A nanobody against the DUF5655 domain of a Flavobacteriales bacterium

The surface covered by the nanobody consisted mostly of β-strands and their adjoining loops, with a mixture of nonpolar, polar and charged side chains. It belonged to a DUF5655 domain-containing protein from a Flavobacteriales bacterium. All structures and effects on binding described here were computed, not measured.

Target sequence: MALVDDWPDVRWEFASGSFMAKVPTTFLRVRPRSRDVQVTFMLDRVVDEFPVTEHIQQSARRVAHAVHVDDPAQVDGQLLNWLREAHALCRR

Starting nanobody: EVQLVESGGGLVQPGGSLRLSCAASGRTSSIYATGWFRQAPGQEREFVALIERGSGSTDYSDSAKGRFTISRDNAKNTVYLQMNSLKPEDTGVYFCAALEDDLSTSAYWGQGTQVTVSS

A model of the two together, with the target as the first chain:
Amino acid sequence: MALVDDWPDVRWEFASGSFMAKVPTTFLRVRPRSRDVQVTFMLDRVVDEFPVTEHIQQSARRVAHAVHVDDPAQVDGQLLNWLREAHALCRR
Amino acid sequence: EVQLVESGGGLVQPGGSLRLSCAASGRTSSIYATGWFRQAPGQEREFVALIERGSGSTDYSDSAKGRFTISRDNAKNTVYLQMNSLKPEDTGVYFCAALEDDLSTSAYWGQGTQVTVSS
């Protein structure tokens, strides 16, 4: 969560058990669970590859994707790149 | 927990029309948006249309724009898909899905209703 605090225009909200980062559209959702953390982010395409475990299209050009993190090492360059894409996509 | 039941599918000739219904029960006040997806045999499920429960804002896939209209009746907890000018490529099982927020990969799914467009 601290990794995106310095990004432009990020505002955090807590709702329904999740921390949501907005710019002003929600680009990142962090949901703590008993054994892991579900990290959800918005892209303009389908990514159907590891470590993405789930995705669902939420509009014509927006697809929600989820990864599950139980080790800080899983927050790697690929995930950060996806989060930067989501940040840019949702700032428009 | 939300349960969804689709209805309105059937066999129709090209150029024809069908209206699909998606009736929701359970914790329907938790629904952020309801969408329609379809799946042809051997294909992945694809997005068709979505309507937000609160705002009524809608969005459509490129293939649906101009031919399909999604609408809602919040009092009946029902979302509709009016499909006009149907084509053989619209054939498939149509599923409704209920999304609980604006960024979630979890949805409640109906069992699906078959739409067949054949000359």

Residues were numbered sequentially along each chain, without an antibody numbering scheme. The starting nanobody, which the model could not place confidently on the target, served initially as the best design so far.

The first design carried T105N in the nanobody's CDR3 loop, and computed binding went down. Neither threonine nor asparagine gave a reliable pose, so no contacts could explain the decline.

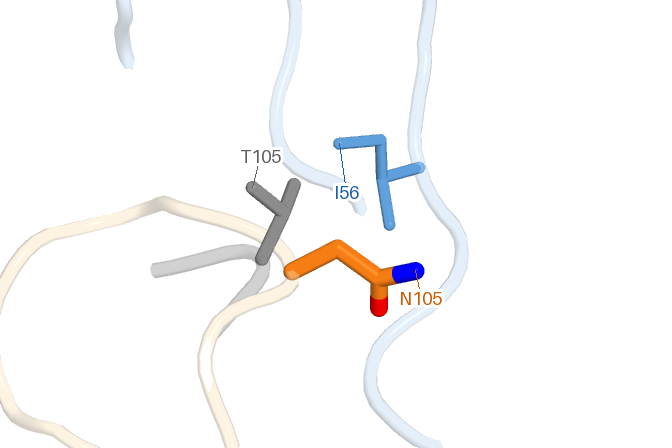
T105N near target Ile56, with the old binder laid onto the new pose; in the close-ups the old side chain is gray, the new one orange and target residues blue. Here and below, any dashes link polar atoms that lie close in one sampled model; only those that persist from model to model count as bonds in the text.

T105E, at the same position, also underperformed in silico. Glutamate added a negative charge, but with the pose still uncertain, its effect could not be traced. Thr105 stayed.

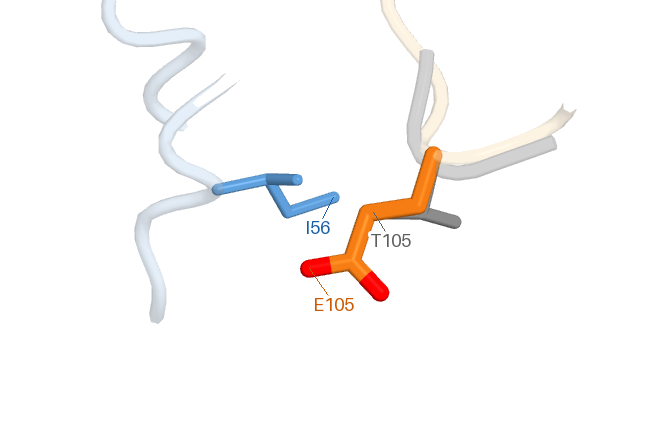
T105E near target Ile56, with the old binder laid onto the new pose.

With L99F, also in CDR3, the nanobody was more likely to bind, by the model. A credible pose emerged, with Phe99 lying against target Ile56 and Gln58. The broad, flat ring probably offered these strand residues more packing surface than leucine had. This became the best design so far.

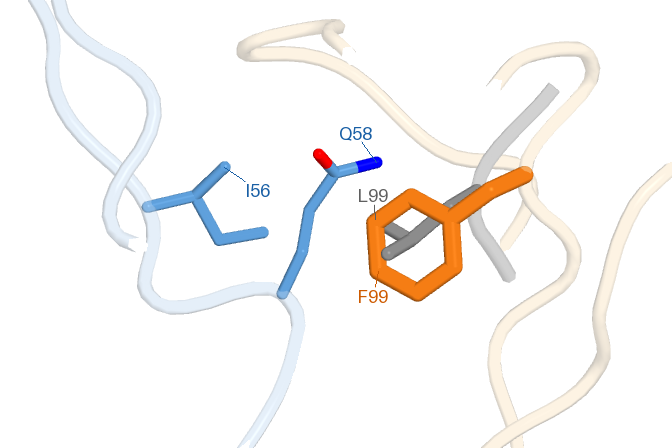
L99F with target Ile56 and Gln58.

D102P left computed binding about level and was not kept. The nanobody's Asp102 had hydrogen-bonded to target Thr26, whereas proline packed against it. A backbone hydrogen bond to target Arg62 survived and another formed to Gln58, while contacts with target Ala64 and Ile56 were lost elsewhere. Gains and losses apparently balanced.

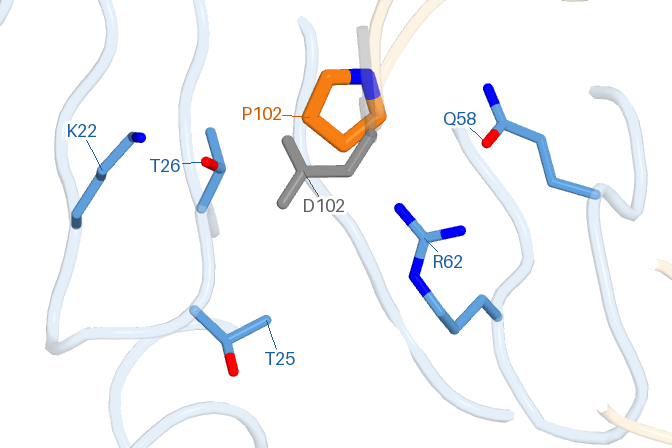
D102P with target Thr26, Gln58 and Arg62.

Computed binding fell with D59T, in CDR2. The nanobody's Asp59 had rested against target Ala60 and hydrogen-bonded to its backbone, but with threonine the pose became uncertain. A carboxylate accepts hydrogen bonds well, and the shorter, neutral side chain may have been unable to replace it.

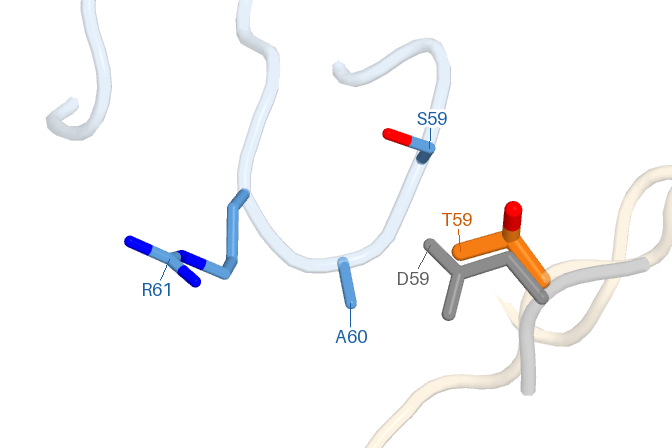
D59T with target Ser59, Ala60 and Arg61.

The next design combined D59I with S104Y in CDR3 and underperformed by a wide margin in silico. No dependable pose remained. Isoleucine could not reproduce the aspartate's hydrogen bond, and tyrosine added bulk where Ser104 had only grazed target Arg29, Ile56, Gln58 and Ala64. Either mutation, or both, could have been responsible.

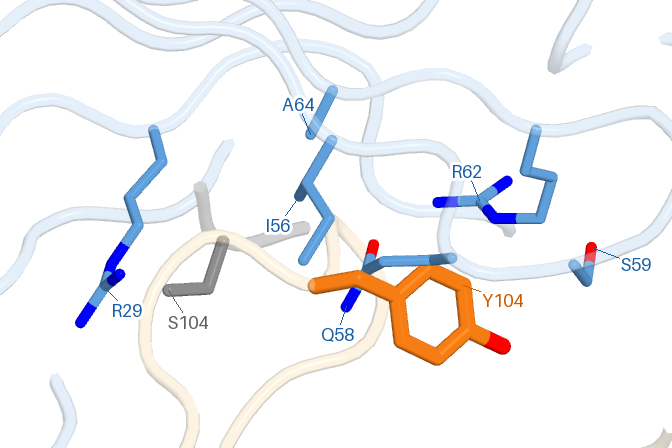
S104Y near target Arg29, Ile56, Gln58 and Ala64, with the variant laid onto the earlier design's pose.

T105H made the nanobody neither more nor less likely to bind, by the model. Thr105 had packed against target Glu54, Ala64, His65 and Ala66. Histidine hydrogen-bonded to target Gln38, Thr40 and Glu54 but left Ala64 and His65. New polar bonds may merely have offset lost packing, and threonine was retained.

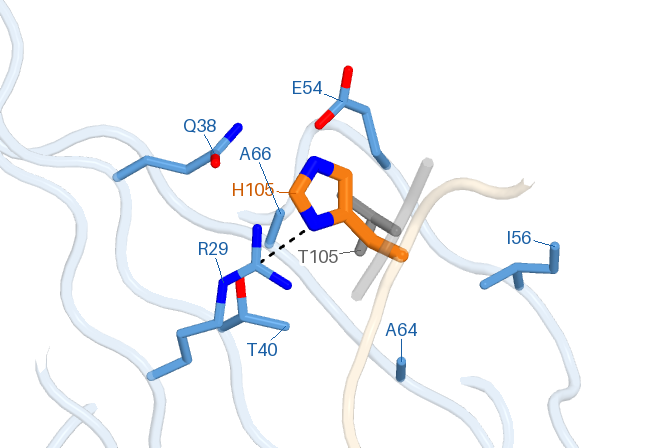
T105H with target Gln38, Thr40, Glu54, Ala64 and Ala66.

F99W raised computed binding. Tryptophan met the same target residues as phenylalanine, Ile56 and Gln58, while the backbone of nanobody Leu103 and Ser104 gained hydrogen bonds to target Arg29 and Gln58, respectively. The larger ring may have settled the loop differently, although contacts with target Met20 and Ala66 lapsed. Trp99 was carried forward.

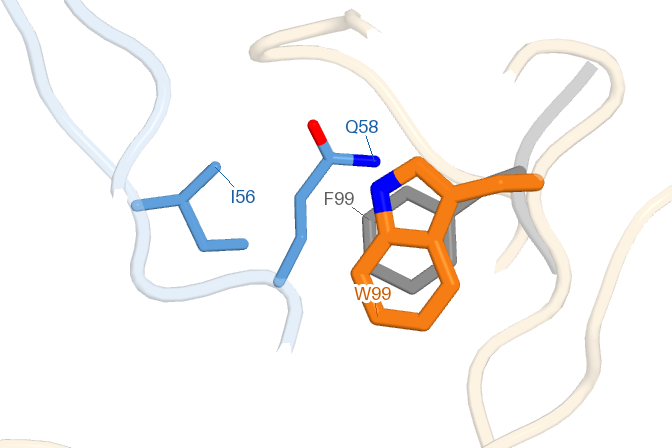
F99W with target Ile56 and Gln58.

A design with T105S underperformed the best design so far in silico. Threonine had touched target Glu54, Ile56, Ala64 and His65, of which serine reached only Glu54. Since serine is threonine without its methyl group, the result suggested that nonpolar bulk mattered here.

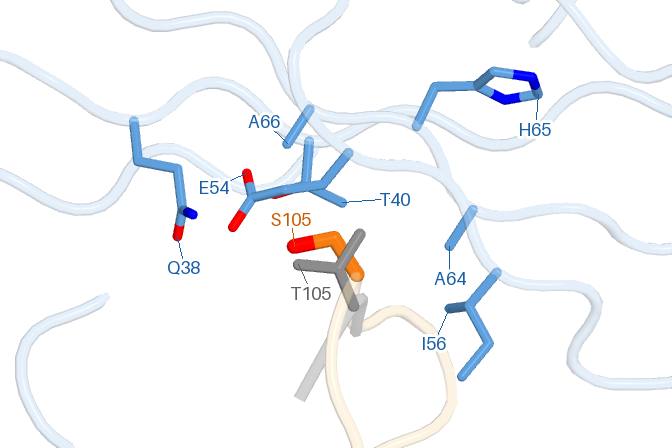
T105S with target Glu54, Ile56, Ala64 and His65.

With T105I, computed binding went up, and the mutation was kept. Isoleucine maintained contact with target Glu54, Ala64 and His65, gave up Ile56, and reached His55 and Ala66. It branches as threonine does but has an ethyl group in place of the hydroxyl, which plausibly suited the small, nonpolar alanines.

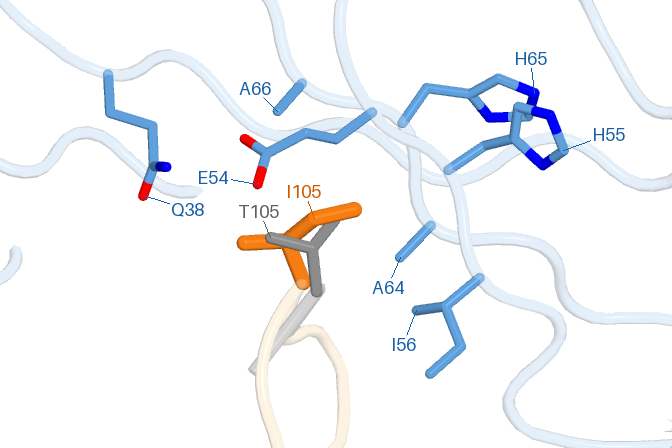
T105I with target Glu54, His55, Ala64, His65 and Ala66.

The reversal W99F performed about as well in silico as the best design so far. Both rings covered target Ile56 and Gln58, and nanobody Asp101 gained a backbone hydrogen bond to Gln58. With Ile105 present, tryptophan's earlier advantage was no longer evident, though Trp99 remained in place.

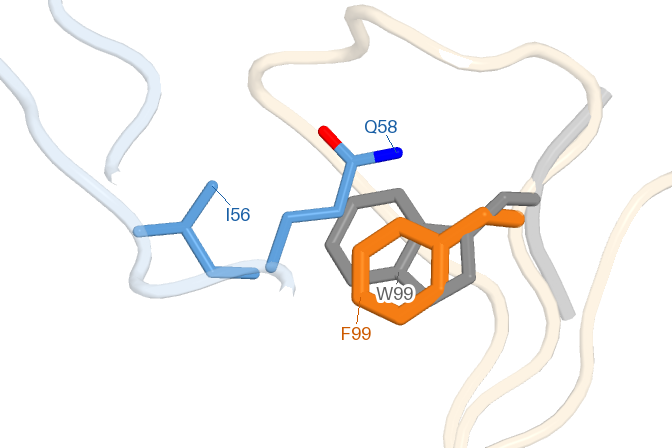
W99F with target Ile56 and Gln58.

W99K made binding less likely, by the model. Lysine touched target Gln58 and hydrogen-bonded to its backbone but abandoned Ile56. Elsewhere, nanobody Phe47 lost its contact with Gln58, and target Arg61 gained a salt bridge to nanobody Asp62 while coming near the like-charged nanobody Lys65. A flexible, charged chain seemed a poor substitute for a ring.

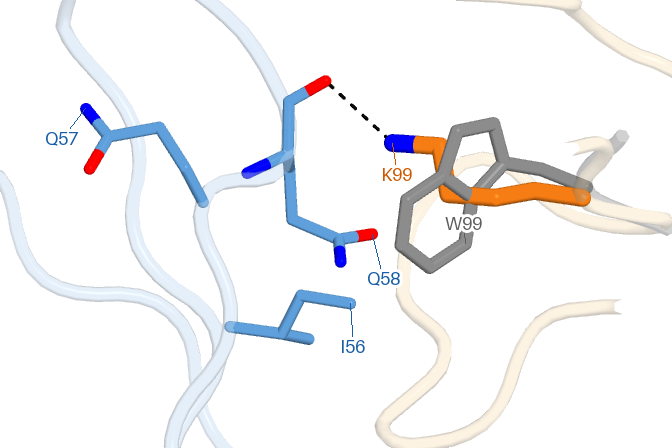
W99K with target Ile56, Gln57 and Gln58.

Together, W99F and S104A outperformed the best design so far in silico, and both were adopted. Phe99 still lay on target Ile56 and Gln58. Ala104 only brushed the target and lacked the backbone hydrogen bond that Ser104 had made to Gln58, but nanobody Asp101 formed one, and Ile105 reached target Thr40. Because W99F alone had been neutral, the gain pointed to alanine, at least in this pairing. Its sparse contacts did not reveal why.

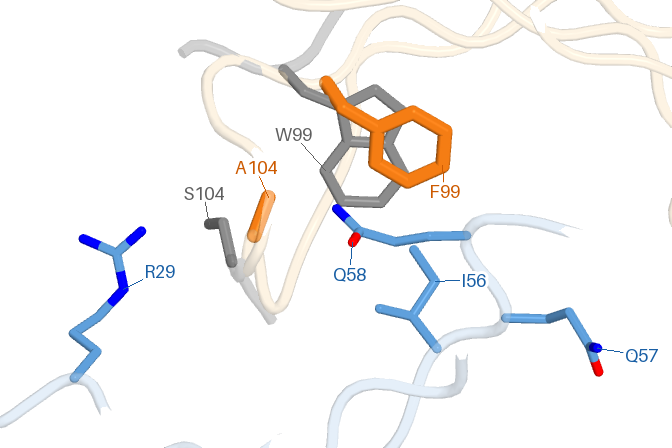
S104A and W99F with target Arg29, Ile56, Gln57 and Gln58.

Computed binding dropped with I105S. Serine hydrogen-bonded to target Arg31 but surrendered isoleucine's packing against target Thr40, Glu54, Ala64, His65 and Ala66, and nanobody Phe99 slipped off target Ile56. Again, a small polar side chain appeared unable to cover this patch.

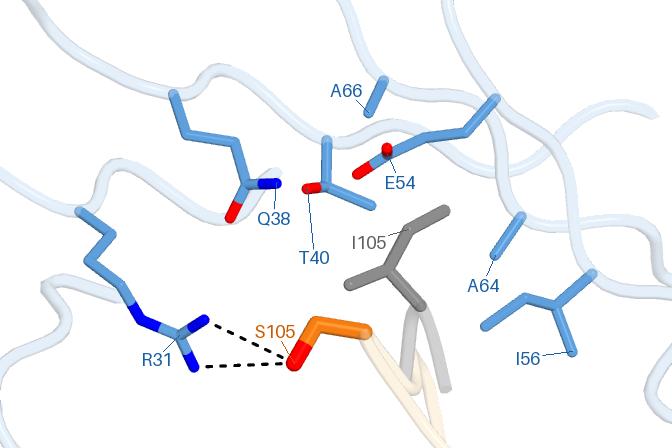
I105S with target Arg31, Thr40, Glu54, Ala64 and Ala66.

S57R, in CDR2, had no appreciable effect on computed binding and was set aside. Neither serine nor arginine touched the target consistently, so the added charge presumably had no partner. A new contact between nanobody Phe47 and target Gln57 brought no evident benefit.

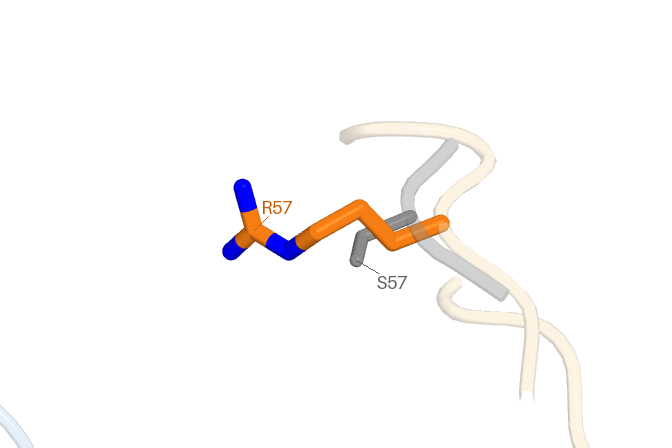
S57R, with no target residue close enough to be drawn.

L103F, in CDR3, left the nanobody far less likely to bind, by the model. Leu103 had nestled among target Thr26, Phe27, Leu28, Arg29, Thr40, Phe41, Met42 and Ala64. Phenylalanine kept most of these neighbors, trading Ala64 for Met20, but nanobody Asp102 lost its hydrogen bonds and packing with target Thr26. The larger, rigid ring probably fitted badly and displaced the adjacent residue.

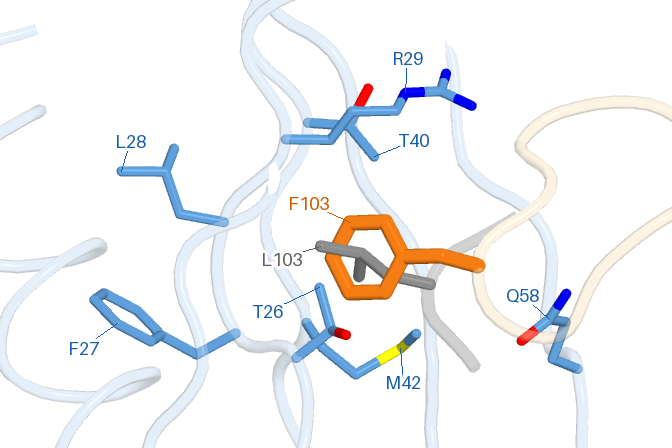
L103F with target Thr26, Phe27, Leu28, Arg29, Thr40 and Met42.

L103G sent computed binding sharply down as well. Glycine made only glancing contact with the site leucine had filled, and nanobody Asp101 lost its backbone hydrogen bond to target Gln58. A new salt bridge from nanobody Asp102 to target Lys22 did not compensate. With both larger and smaller replacements faring badly, the site appeared selective for size and shape.

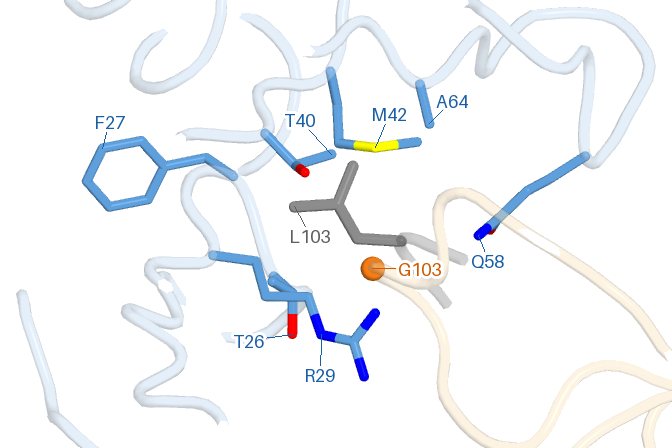
L103G with target Thr26, Phe27, Arg29, Thr40, Met42 and Ala64.

The F99Q design underperformed heavily in silico. Glutamine stayed against target Gln58 but lacked the ring's contact with Ile56, and nanobody Phe47 and Asp101 lost their interactions with Gln58. As with lysine, a flexible polar chain seemed unable to support this part of the interface.

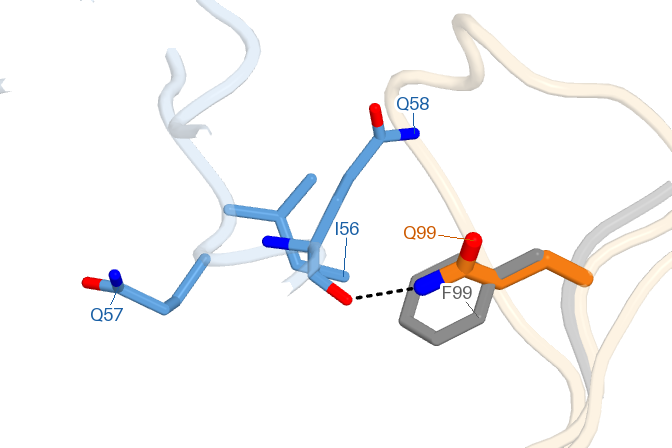
F99Q with target Ile56, Gln57 and Gln58.

F99Y lowered computed binding. Tyrosine touched target Gln58 and hydrogen-bonded to the backbone of Gln57, yet it too lost Ile56, and nanobody Asp101 lost its backbone bond to Gln58. The hydroxyl may have drawn the ring out of position, so aromatic character alone was apparently insufficient.

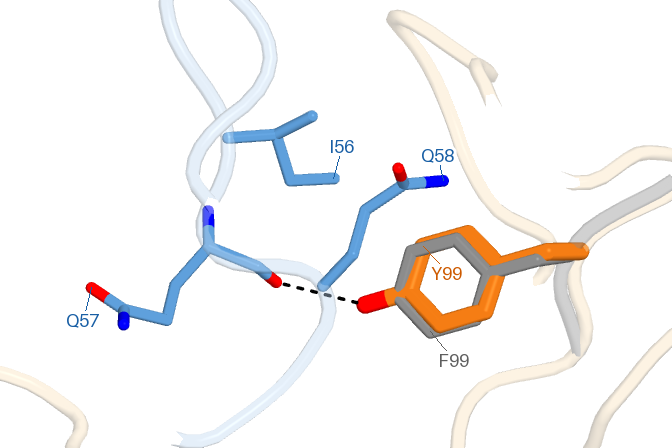
F99Y with target Ile56, Gln57 and Gln58.

The best design overall carried L99F, S104A and T105I. It far outperformed the starting nanobody in silico, although its predicted interface was only moderately confident.

Final nanobody: EVQLVESGGGLVQPGGSLRLSCAASGRTSSIYATGWFRQAPGQEREFVALIERGSGSTDYSDSAKGRFTISRDNAKNTVYLQMNSLKPEDTGVYFCAAFEDDLAISAYWGQGTQVTVSS

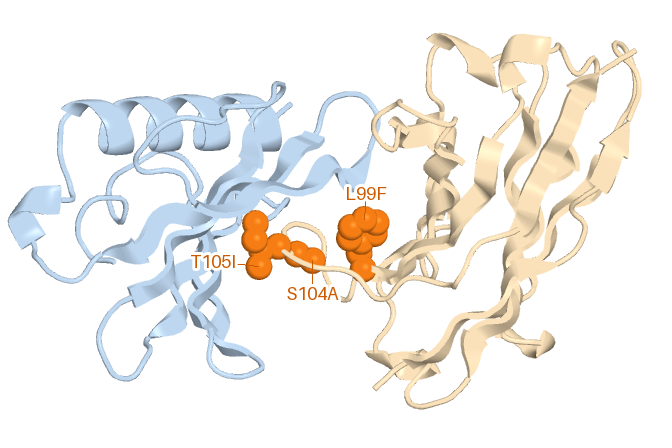
The final complex, with the target pale blue, the binder pale orange and side chains that differ from the start as orange spheres.

The predictions favored an interface carried mainly by nonpolar side chains in CDR3. Nanobody position 103 called for leucine in the site around target Phe27, Leu28 and Met42. Position 99 favored phenylalanine or tryptophan across target Ile56 and Gln58, position 105 favored isoleucine over target Ala64 to Ala66, and position 104 did best with alanine.

Around this core, nanobody Asp101 formed a salt bridge with target Arg29, the replaceable Asp102 bonded to target Thr26, and Asp59, which the predictions favored keeping, bonded to target Ser59 and Ala60. Framework residues Phe37 and Phe47 of the nanobody covered the target's stretch from Gln57 to Ala60, though neither was varied. The model disfavored phenylalanine or glycine at nanobody position 103, lysine, glutamine or tyrosine at 99, and serine at 105, as well as asparagine or glutamate there in the starting sequence. New hydrogen bonds that came at the expense of packing generally brought no predicted gain.